Replacements in a minibinder against an immunoglobulin-like domain

The binder covered a patch of strands and loops on an immunoglobulin-like domain-containing protein from Priestia koreensis, where nonpolar side chains lay among exposed backbone groups and acidic residues. All structures and binding outcomes described here were computed rather than measured.

Target sequence: MHKLKLFFGLSIICVAMLTGCQQSANGRLDEKSDQQSIPSSMDNVSIKMKKSIYSVSSDHIGVTIKNNSNEVIIANNQAHFEQNIKGTWYNVPLEEPKKQTAEGHILPPKSSNDQQYSFKYVKTSLTAGKYRVVFSYAYDNKKYKVAAPFKLVK

Starting binder, 70 residues: SEEYERIRAELEEIEKEIERGKGDKDALKVIKAKLYVIIERASKMNDFEEQEEVVKMIRKAMRKVMALLQ

Predicted structure:
């Protein structure tokens, strides 16, 4: 076996790793989500997209959050987005919040609430692809997540 | 803040109403409606620590009401 092939193969791997920096330019998307599987419903709390498809130039997305439980739940109003790249979910980077809002969203039992989540604080240009919005909520000092998928198109 | 003190006082009174209203499902439904109004006001509060404190009180009261209405 020729050592030149192995040496040249190492050079190609280095070049491929550098061209794989498209993921790093996407990129701020090189941080995998801590939780790959997030359901759209958990313990009678659910999230659903108002539309399944938005433009990459959209200012916001809309969701319906249903609390069909007997509990009061609290949700931060802060959006969290993730992008699916080749079957793996990655965090969409946000600008560090300059000021944390005092408004938590309080969802009474057996209620439904429409929310809009802005892309304003996303640090990078959004690209076309598969996304999800992750809604975090809490009760009894435990935190839970539900997520709803959507697509961005050019 | 003044709204926090008003909400806290209303929730303290609601706890007394729950105790008096045990076994009276019509009274408990009225209390539940009052809690929904307080939730709407609490969602508009500006102070995070005050809002968290009110939410703890609301959660306690709502759990009692929902359990008694079952």
């Amino acid at each position: 076996m020729h050592k030149l092939k192995l040496f040249f193969g190492l050079s190609i791997i280095c070049v491929a790793m550098l061209t794989g920096c498209q993921q790093s330019a996407n990129g701020r998307l090189d941080e995998k989500s801590d939780q790959q599987s997030i359901p759209s419903s958990m313990d009678n709390v659910s999230i659903k997209m108002k539309k399944s498809i938005y433009s990459v130039s959209s200012d916001h997305i809309g969701v319906t959050i249903k609390n069909n439980s007997n509990e009061v739940i609290i949700a931060n109003n802060q959006a969290h987005f993730e992008q699916n790249i080749k079957g793996t979910w990655y965090n969409v980077p946000l600008e560090e919040p300059k000021k944390q809002t005092a408004e938590g969203h309080i969802l009474p039992p057996k209620s439904s609430n429409d929310q809009q989540y802005s892309f304003k604080y996303v640090k990078t240009s959004l690209t076309a692809g598969k996304y999800r919005v992750v809604f975090s909520y809490a009760y009894d000092n435990k935190k839970y997540k539900v997520a709803a998928p959507f697509k961005l198109v050019k | 803040s003044e709204e926090y003190e008003r909400i806290r006082a209303e929730l303290e009174e609601i706890e007394k109403e729950i105790e008096r209203g045990k076994g009276d499902k019509d009274a408990l439904k009225v209390i539940k409606a009052k809690l929904y109004v307080i939730i709407e006001r609490a969602s508009k509060m500006n102070d995070f620590e005050e809002q968290e404190e009110v939410v703890k009180m609301i959660r306690k009261a709502m759990r009692k009401v929902m359990a008694l209405l079952q």

The binder met the target with its second and third helices. Each trial was made on the baseline, the best design up to that point. Replaced residues always belong to the binder.

Trial 1 combined S43R, Q51E and V55Y. S43 had grazed target E103, G104 and I106, Q51 had hydrogen-bonded to the G104 backbone, and V55 had rested on I74 and I106. The variant was predicted to underperform the baseline and was dropped. It could not be placed reliably on the target. Crowding by the larger side chains was plausible, as was the loss of the glutamine's hydrogen-bond donor.

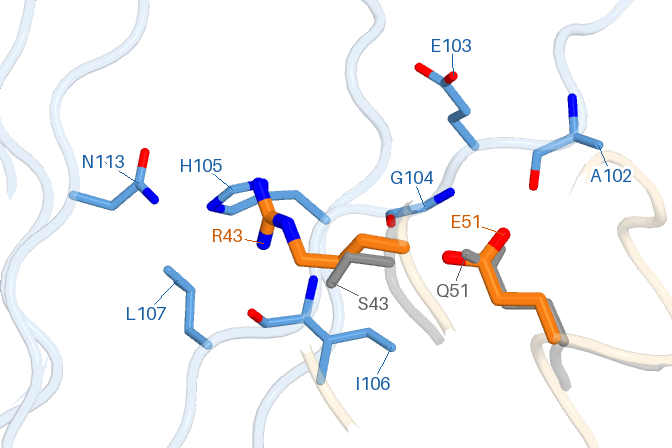
S43R and Q51E, laid onto the earlier pose near target E103, G104 and I106, with old side chains gray, new ones orange and target residues blue. Here and below, any dashes link polar atoms that lie close in one sampled model; the description keeps to bonds found in a majority of the models.

Trial 2 made R63P in helix 3, where the arginine had formed salt bridges with target E71 and D140. Predicted engagement was roughly preserved, and the baseline stood. Proline made no lasting contact, binder M62 left target V72, and M66 left N70, while binder E52 reached I74. The salt bridges appeared dispensable in this design, although proline usually strains a helix.

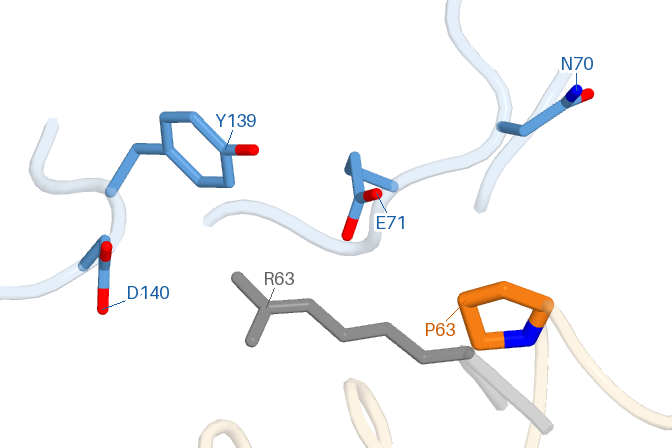
R63P beside target E71 and D140.

Trial 3 made M45L in the loop between helices 2 and 3, where methionine had only brushed target E103. The model indicated essentially no change in binding, and the replacement was not kept. Leucine had no persistent contact, suggesting that this peripheral position contributed little with either side chain.

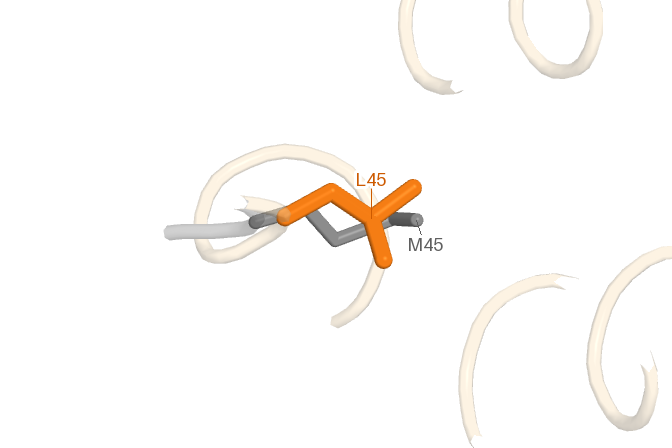
M45L, with no target residue close enough to be drawn.

Trial 4 combined N46D and D47S in that loop with E52Y in helix 3. N46 had grazed target A102, and neither D47 nor E52 had held a contact. Predicted binding was stronger, and the variant became the baseline. Y52 lay against target I74, and binder F48 gained a backbone-to-backbone hydrogen bond with A102. D46 only skimmed T101 and E103, and S47 stayed free. An aromatic ring suits an exposed isoleucine better than a carboxylate does, but the loop changes may also have helped.

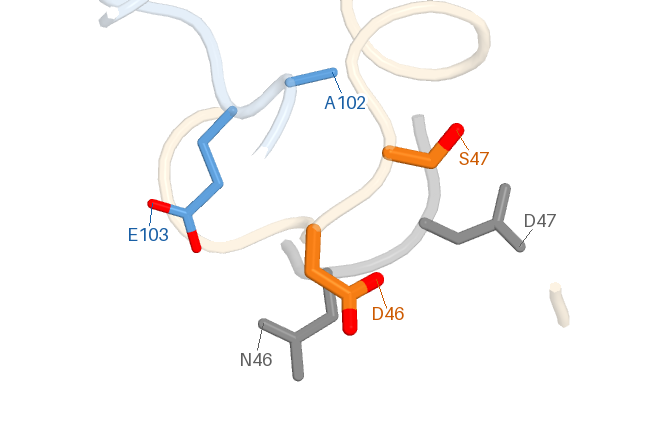
N46D and D47S near target A102 and E103.

Trial 5 combined D46E, F48P and M62I. D46 had skimmed target T101 and E103, F48 had covered I74, N76 and G104 while bonding to the A102 backbone, and M62 had touched V72 and P109. The outcome was a predicted loss of binding, and the variant was discarded. I62 kept both partners and E46 had none, while P48 touched only A102 and binder Y52 left I74. Proline lacks both the ring's reach and a backbone NH, making it the likeliest cause.

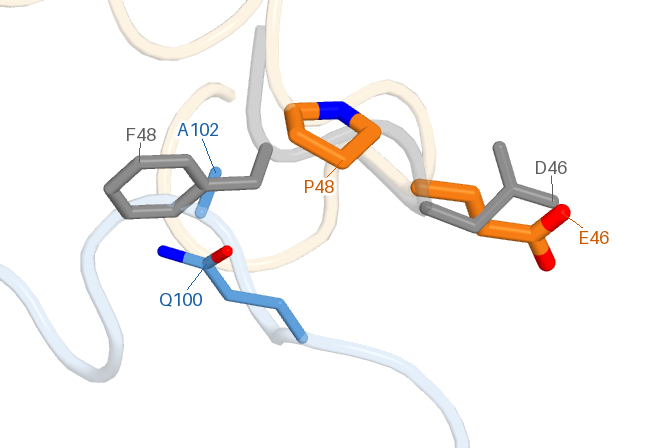
F48P and D46E near target Q100 and A102, with the old binder laid onto the new pose.

Trial 6 made I7L in helix 1, at a position without steady target contact. It fell below the baseline in predicted binding and was rejected. Leucine also stayed off the target, yet binder F48 lost I74, G104 and its hydrogen bond to A102. A change in packing between the helices may have reached the interface, but the contacts did not establish this.

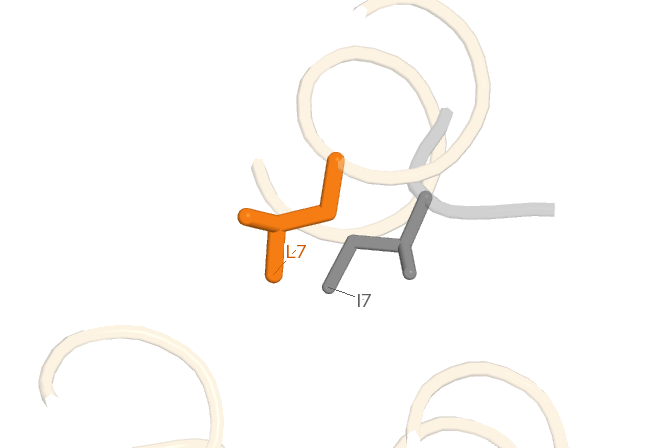
I7L, with no target residue near enough to be shown.

Trial 7 made Q51W, replacing the glutamine that bonded to the backbone of target G104. Engagement was expected to remain about the same, so the baseline was retained. Tryptophan lay on I74 and A102, while binder F48 lost I74, G104 and its A102 hydrogen bond. The new ring seemed to take over surface from its neighbor, with no net benefit.

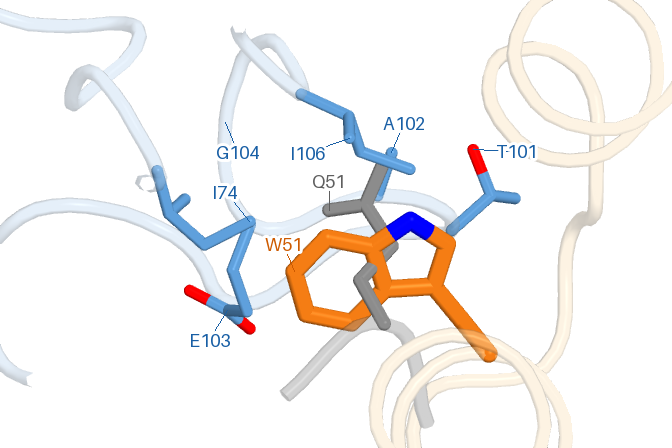
Q51W among target I74, A102 and G104.

Trial 8 combined Y52I, R59F and R63H. Y52 had covered target I74, R59 had bonded to the V72 backbone and leaned on Y139, and R63 had paired with E71 and D140. The result was a much worse predicted binder, which was dropped. No dependable pose emerged. Phenylalanine cannot supply the side-chain hydrogen bond and isoleucine reaches less far than tyrosine, but neither effect was isolated.

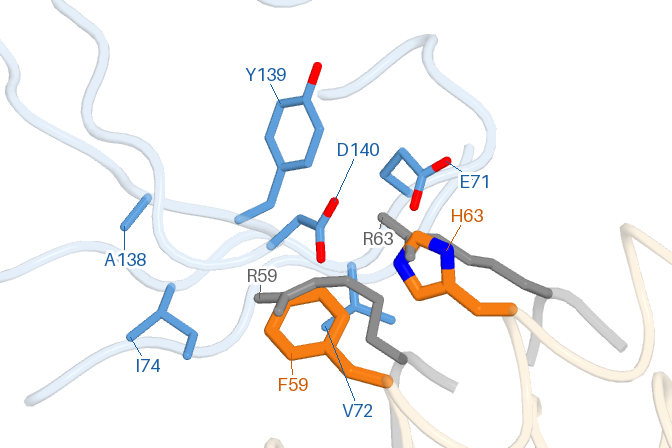
R59F and R63H near target E71, V72, Y139 and D140.

Trial 9 combined M45P, D46E and R63K. The two loop residues had lightly touched target E103, D46 also T101, and R63 had bridged E71 and D140. Predicted binding was weaker, and the baseline stood. The binder's placement was uncertain. Since lysine keeps the charge and position 63 had earlier tolerated proline, an altered loop shape seemed the more likely cause.

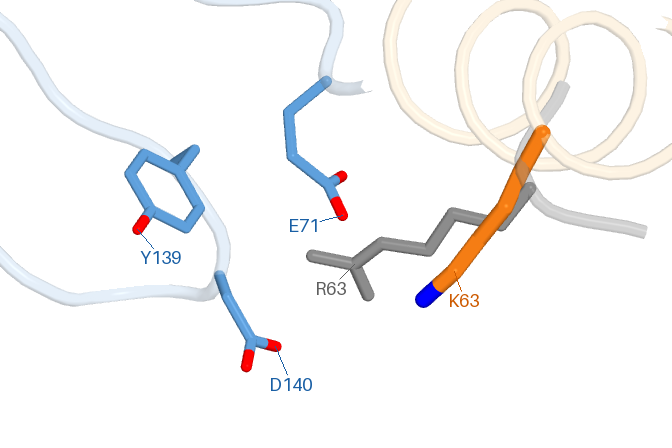
R63K near target E71 and D140.

Trial 10 combined Y36S, D46E and R59K. Y36, in helix 2, had rested on target P108 and bonded to the P109 backbone. D46 had grazed T101 and E103, and R59 had engaged V72 and Y139. The computed outcome was a loss of binding, and nothing was kept. No pose was trustworthy. Serine gives up the ring that lay against proline, and flexible lysine may have held the V72 backbone poorly.

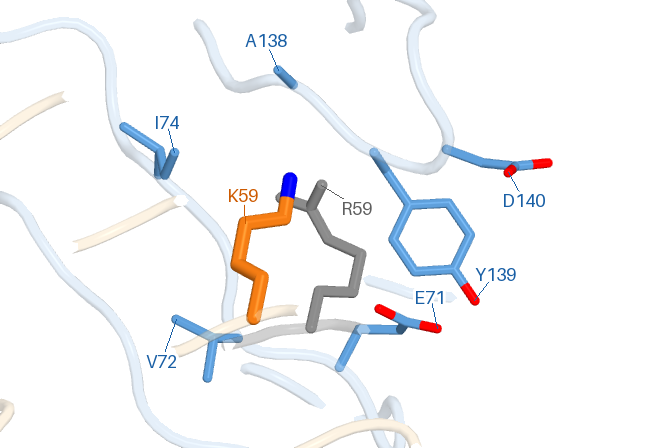
R59K near target V72 and Y139.

Trial 11 combined A42R, V55I and R59Q. A42 had just reached target I106, V55 had sat on I74 and I106, and R59 had contacted the V72 backbone and Y139. The variant was predicted to underperform the baseline by a wide margin and was discarded. Its position on the target was unresolved. Added bulk near I106 was a possible cause, and the effect of glutamine could not be separated from it.

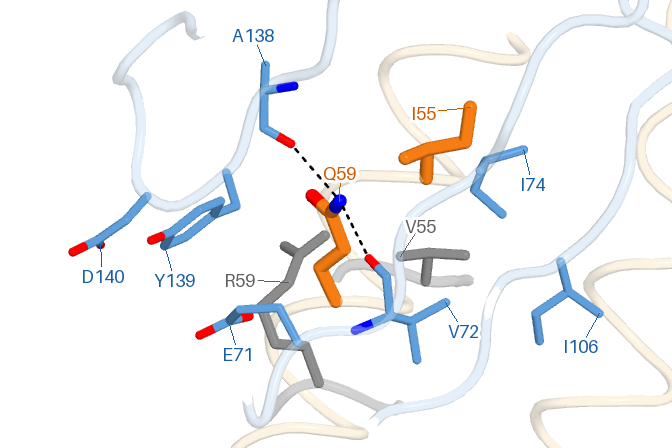
R59Q and V55I near target V72, I74, I106 and Y139.

Trial 12 made R59N alone, at the helix 3 position that bonded to the target V72 backbone and touched Y139. Predicted engagement was greatly enhanced, and the variant became the baseline. Asparagine kept that hydrogen bond and lay against E71 and V72. Binder Y52 gained A138 and a hydrogen bond to the N141 backbone, and Q51 reached I106. In exchange, binder Y36 lost its bond to P109, I39 left I106, and V55 left I74. The shorter donor probably let helix 3 settle into a better fit.

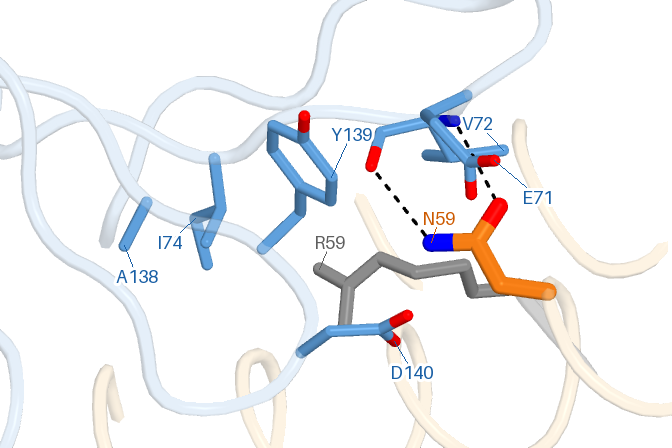
R59N near target E71, V72 and Y139.

Trial 13 combined S43Y, K56T and N59L. S43 had brushed target G104 and I106, K56 had touched and hydrogen-bonded to N141, and N59 had held E71 and V72. The model gave a much worse binder, which was rejected. It had no reliable pose. Leucine resembles asparagine in size but cannot bond to the V72 backbone through its side chain, threonine may have fallen short of N141, and tyrosine may have crowded the interface.

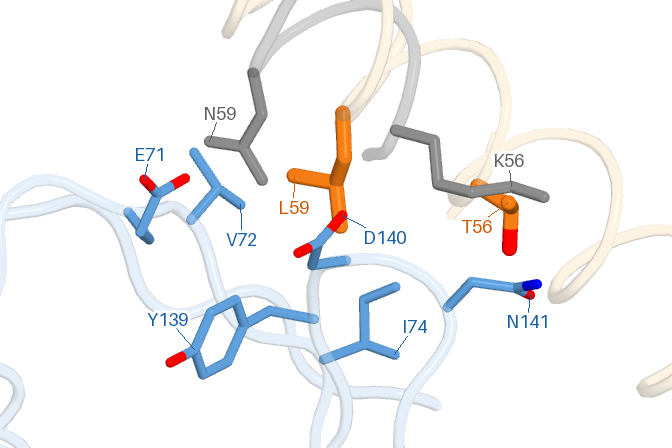
N59L and K56T near target E71, V72 and N141.

Trial 14 combined A42F, E49W and Y52F. A42 had grazed target I106, E49 had no steady partner, and Y52 had covered I74 and A138 while bonding to the N141 backbone. Modelled binding was weaker, and the baseline remained. F42 settled on I106, W49 found no lasting contact, and F52 kept only I74. The pose shifted, costing binder F48 and Q51 their hydrogen bonds despite new contacts elsewhere. The missing hydroxyl explained the lost N141 bond, while bulk at position 42 may have driven the shift.

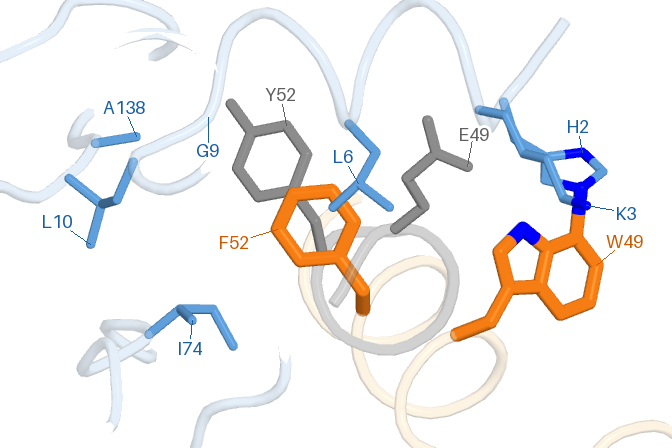
Y52F and E49W, with target residues including L6, L10, I74 and A138.

Trial 15 combined I39M, F48H and V55F. I39 had touched target V72 and P108, F48 had covered I74 and G104 and bonded to A102, and V55 had sat on V72 and I106. The outcome was a large predicted loss, and the variant was dropped. No pose could be trusted. Phenylalanine may have been too large for the valine's site, and histidine too polar for I74.

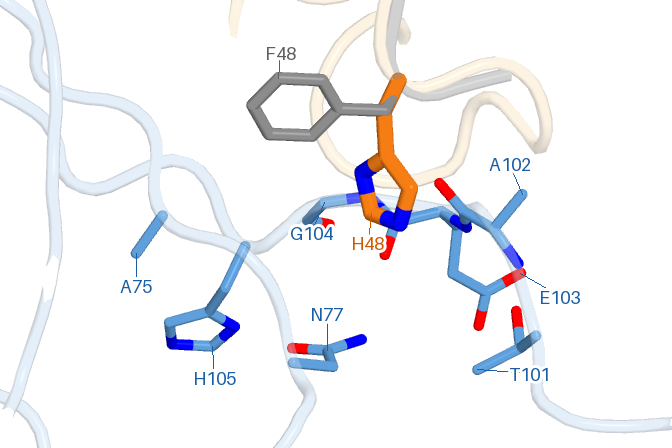
F48H, laid onto the earlier pose near target A75, A102 and G104.

Trial 16 combined M45R, F48L and E49Q. M45 had brushed target E103, F48 had engaged I74, G104 and the A102 backbone, and E49 had been free. The variant fell far below the baseline in predicted binding and was discarded. R45 and Q49 held no contacts, and L48 touched only A102. Binder Q51 left I106 and K56 lost its bond to N141, although I39, V55 and M62 gained contacts. The pattern suggested that a nonpolar side chain at position 48 was insufficient without the ring.

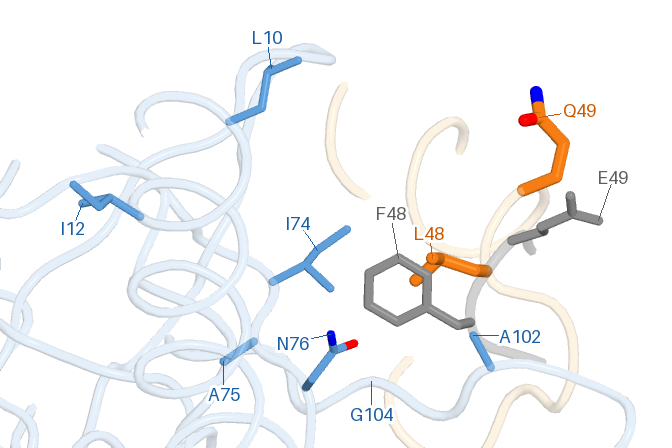
F48L and E49Q near target I74, N76, A102 and G104.

Trial 17 combined D26E with Y52E and N59R, which restored two starting residues. D26 had no steady contact, Y52 had engaged target I74, A138 and N141, and N59 had held E71 and V72. Engagement was predicted to be severely impaired, and the baseline stood. E26 stayed free, E52 only grazed I74, and R59 bonded to V72 and returned to Y139. Some starting contacts reappeared, but binder Q51 left I106, V55 left V72, and K56 lost its N141 bond. Reversing the fit gained in trials 4 and 12 was the likely cause.

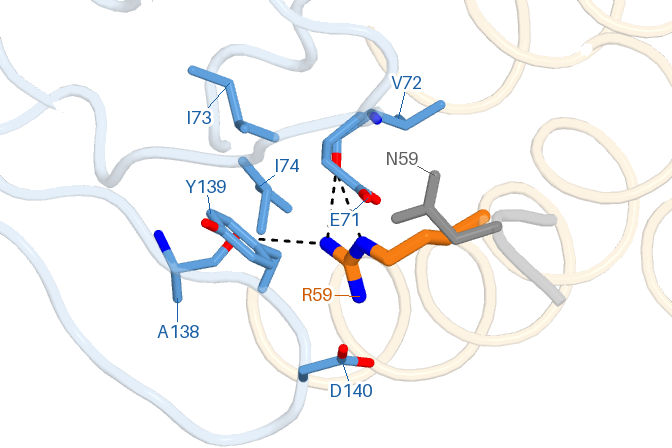
N59R near target E71, V72 and Y139.

Trial 18 combined K32V, Y36F and M66R. In this baseline, K32 and M66 had no steady partners, and Y36 only skimmed target P108 and P109. The result was a better predicted binder, which became the baseline. R66 lay against N70, bonded to its backbone and formed a salt bridge with E71. F36 rested on P109, and V32 stayed free. Binder F48 also gained N76, and Y52 gained Y139. Arginine suited this acidic edge and the tyrosine hydroxyl had already lost its partner, though the individual contributions were not separated.

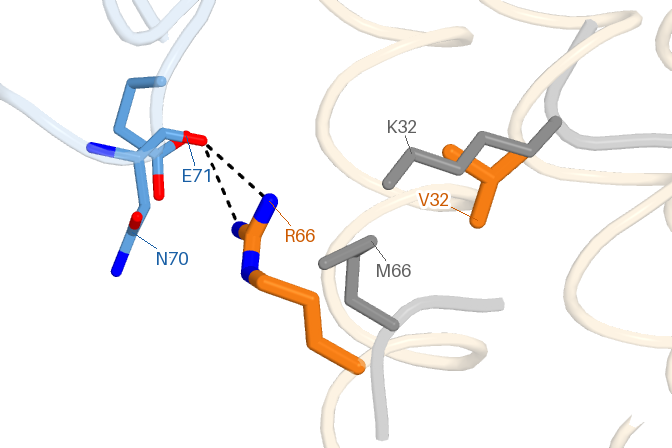
M66R and K32V, with target N70 and E71.

Trial 19 combined F36L, M45L and R63Q. F36 had rested on target P109, M45 had brushed E103, and R63 had paired with E71 and D140. Predicted binding was weaker, and the variant was not kept. L36 lost the proline, L45 still grazed E103, and Q63 made neutral hydrogen bonds in place of the salt bridges. Binder Y52 left Y139. Because positions 45 and 63 had each tolerated change earlier, losing the ring was a plausible cause, although the charge may have mattered more in this baseline.

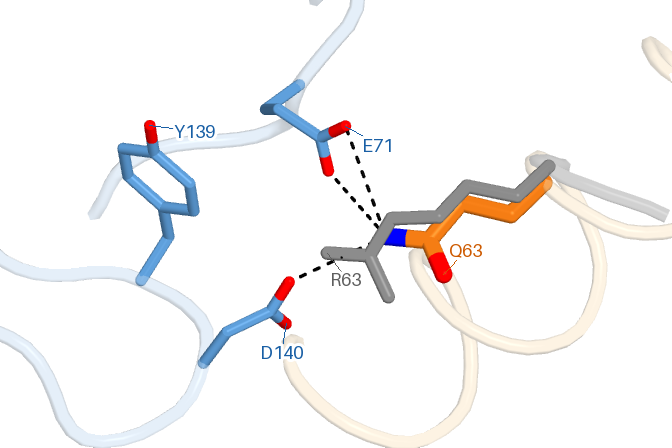
R63Q near target E71 and D140.

The best design came from trial 18 and was predicted to bind far better than the start, with a confidently modelled interface. It carried K32V, Y36F, N46D, D47S, E52Y, R59N and M66R.

Final sequence: SEEYERIRAELEEIEKEIERGKGDKDALKVIVAKLFVIIERASKMDSFEEQYEVVKMINKAMRKVRALLQ

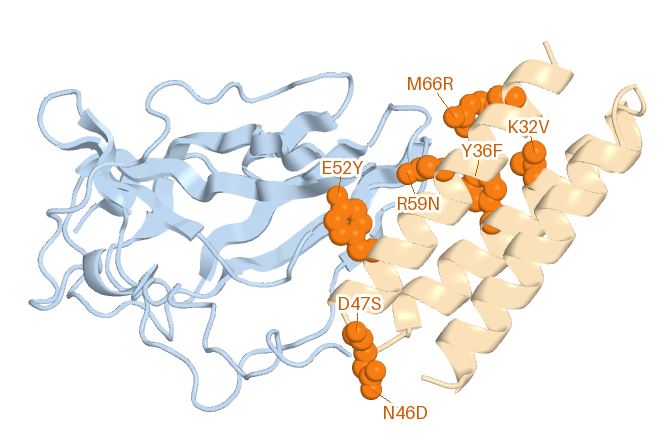
The whole final complex, with the target pale blue, the binder pale orange, and side chains that differ from the start as orange spheres.

The predictions favored a binder whose third helix covered the target's nonpolar V72, I74 and I106 while bonding to the surrounding backbone. The clearest preference was asparagine at binder position 59, a short donor to the V72 backbone and the only replacement to improve predicted binding alone. Evidence elsewhere came mostly from combined replacements. It favored phenylalanine at 48 over I74 and N76, tyrosine at 52 spanning I74, A138 and Y139 with a bond to N141, and compact valine at 55. Q51 and K56 added hydrogen bonds to G104 and N141, although tryptophan was tolerated at 51. Arginines at 63 and 66 suited the acidic edge formed by E71 and D140, though the former was dispensable in the starting design. On helix 2, F36 and I39 supplied nonpolar cover for the target's prolines.

The predictions disfavored combinations that added bulk at 42, 43 or 55, removed the aromatic ring at 36, replaced F48 or Y52, or put a long or nonpolar side chain at 59. They also argued for leaving I7 alone, since even a conservative change away from the interface weakened modelled binding.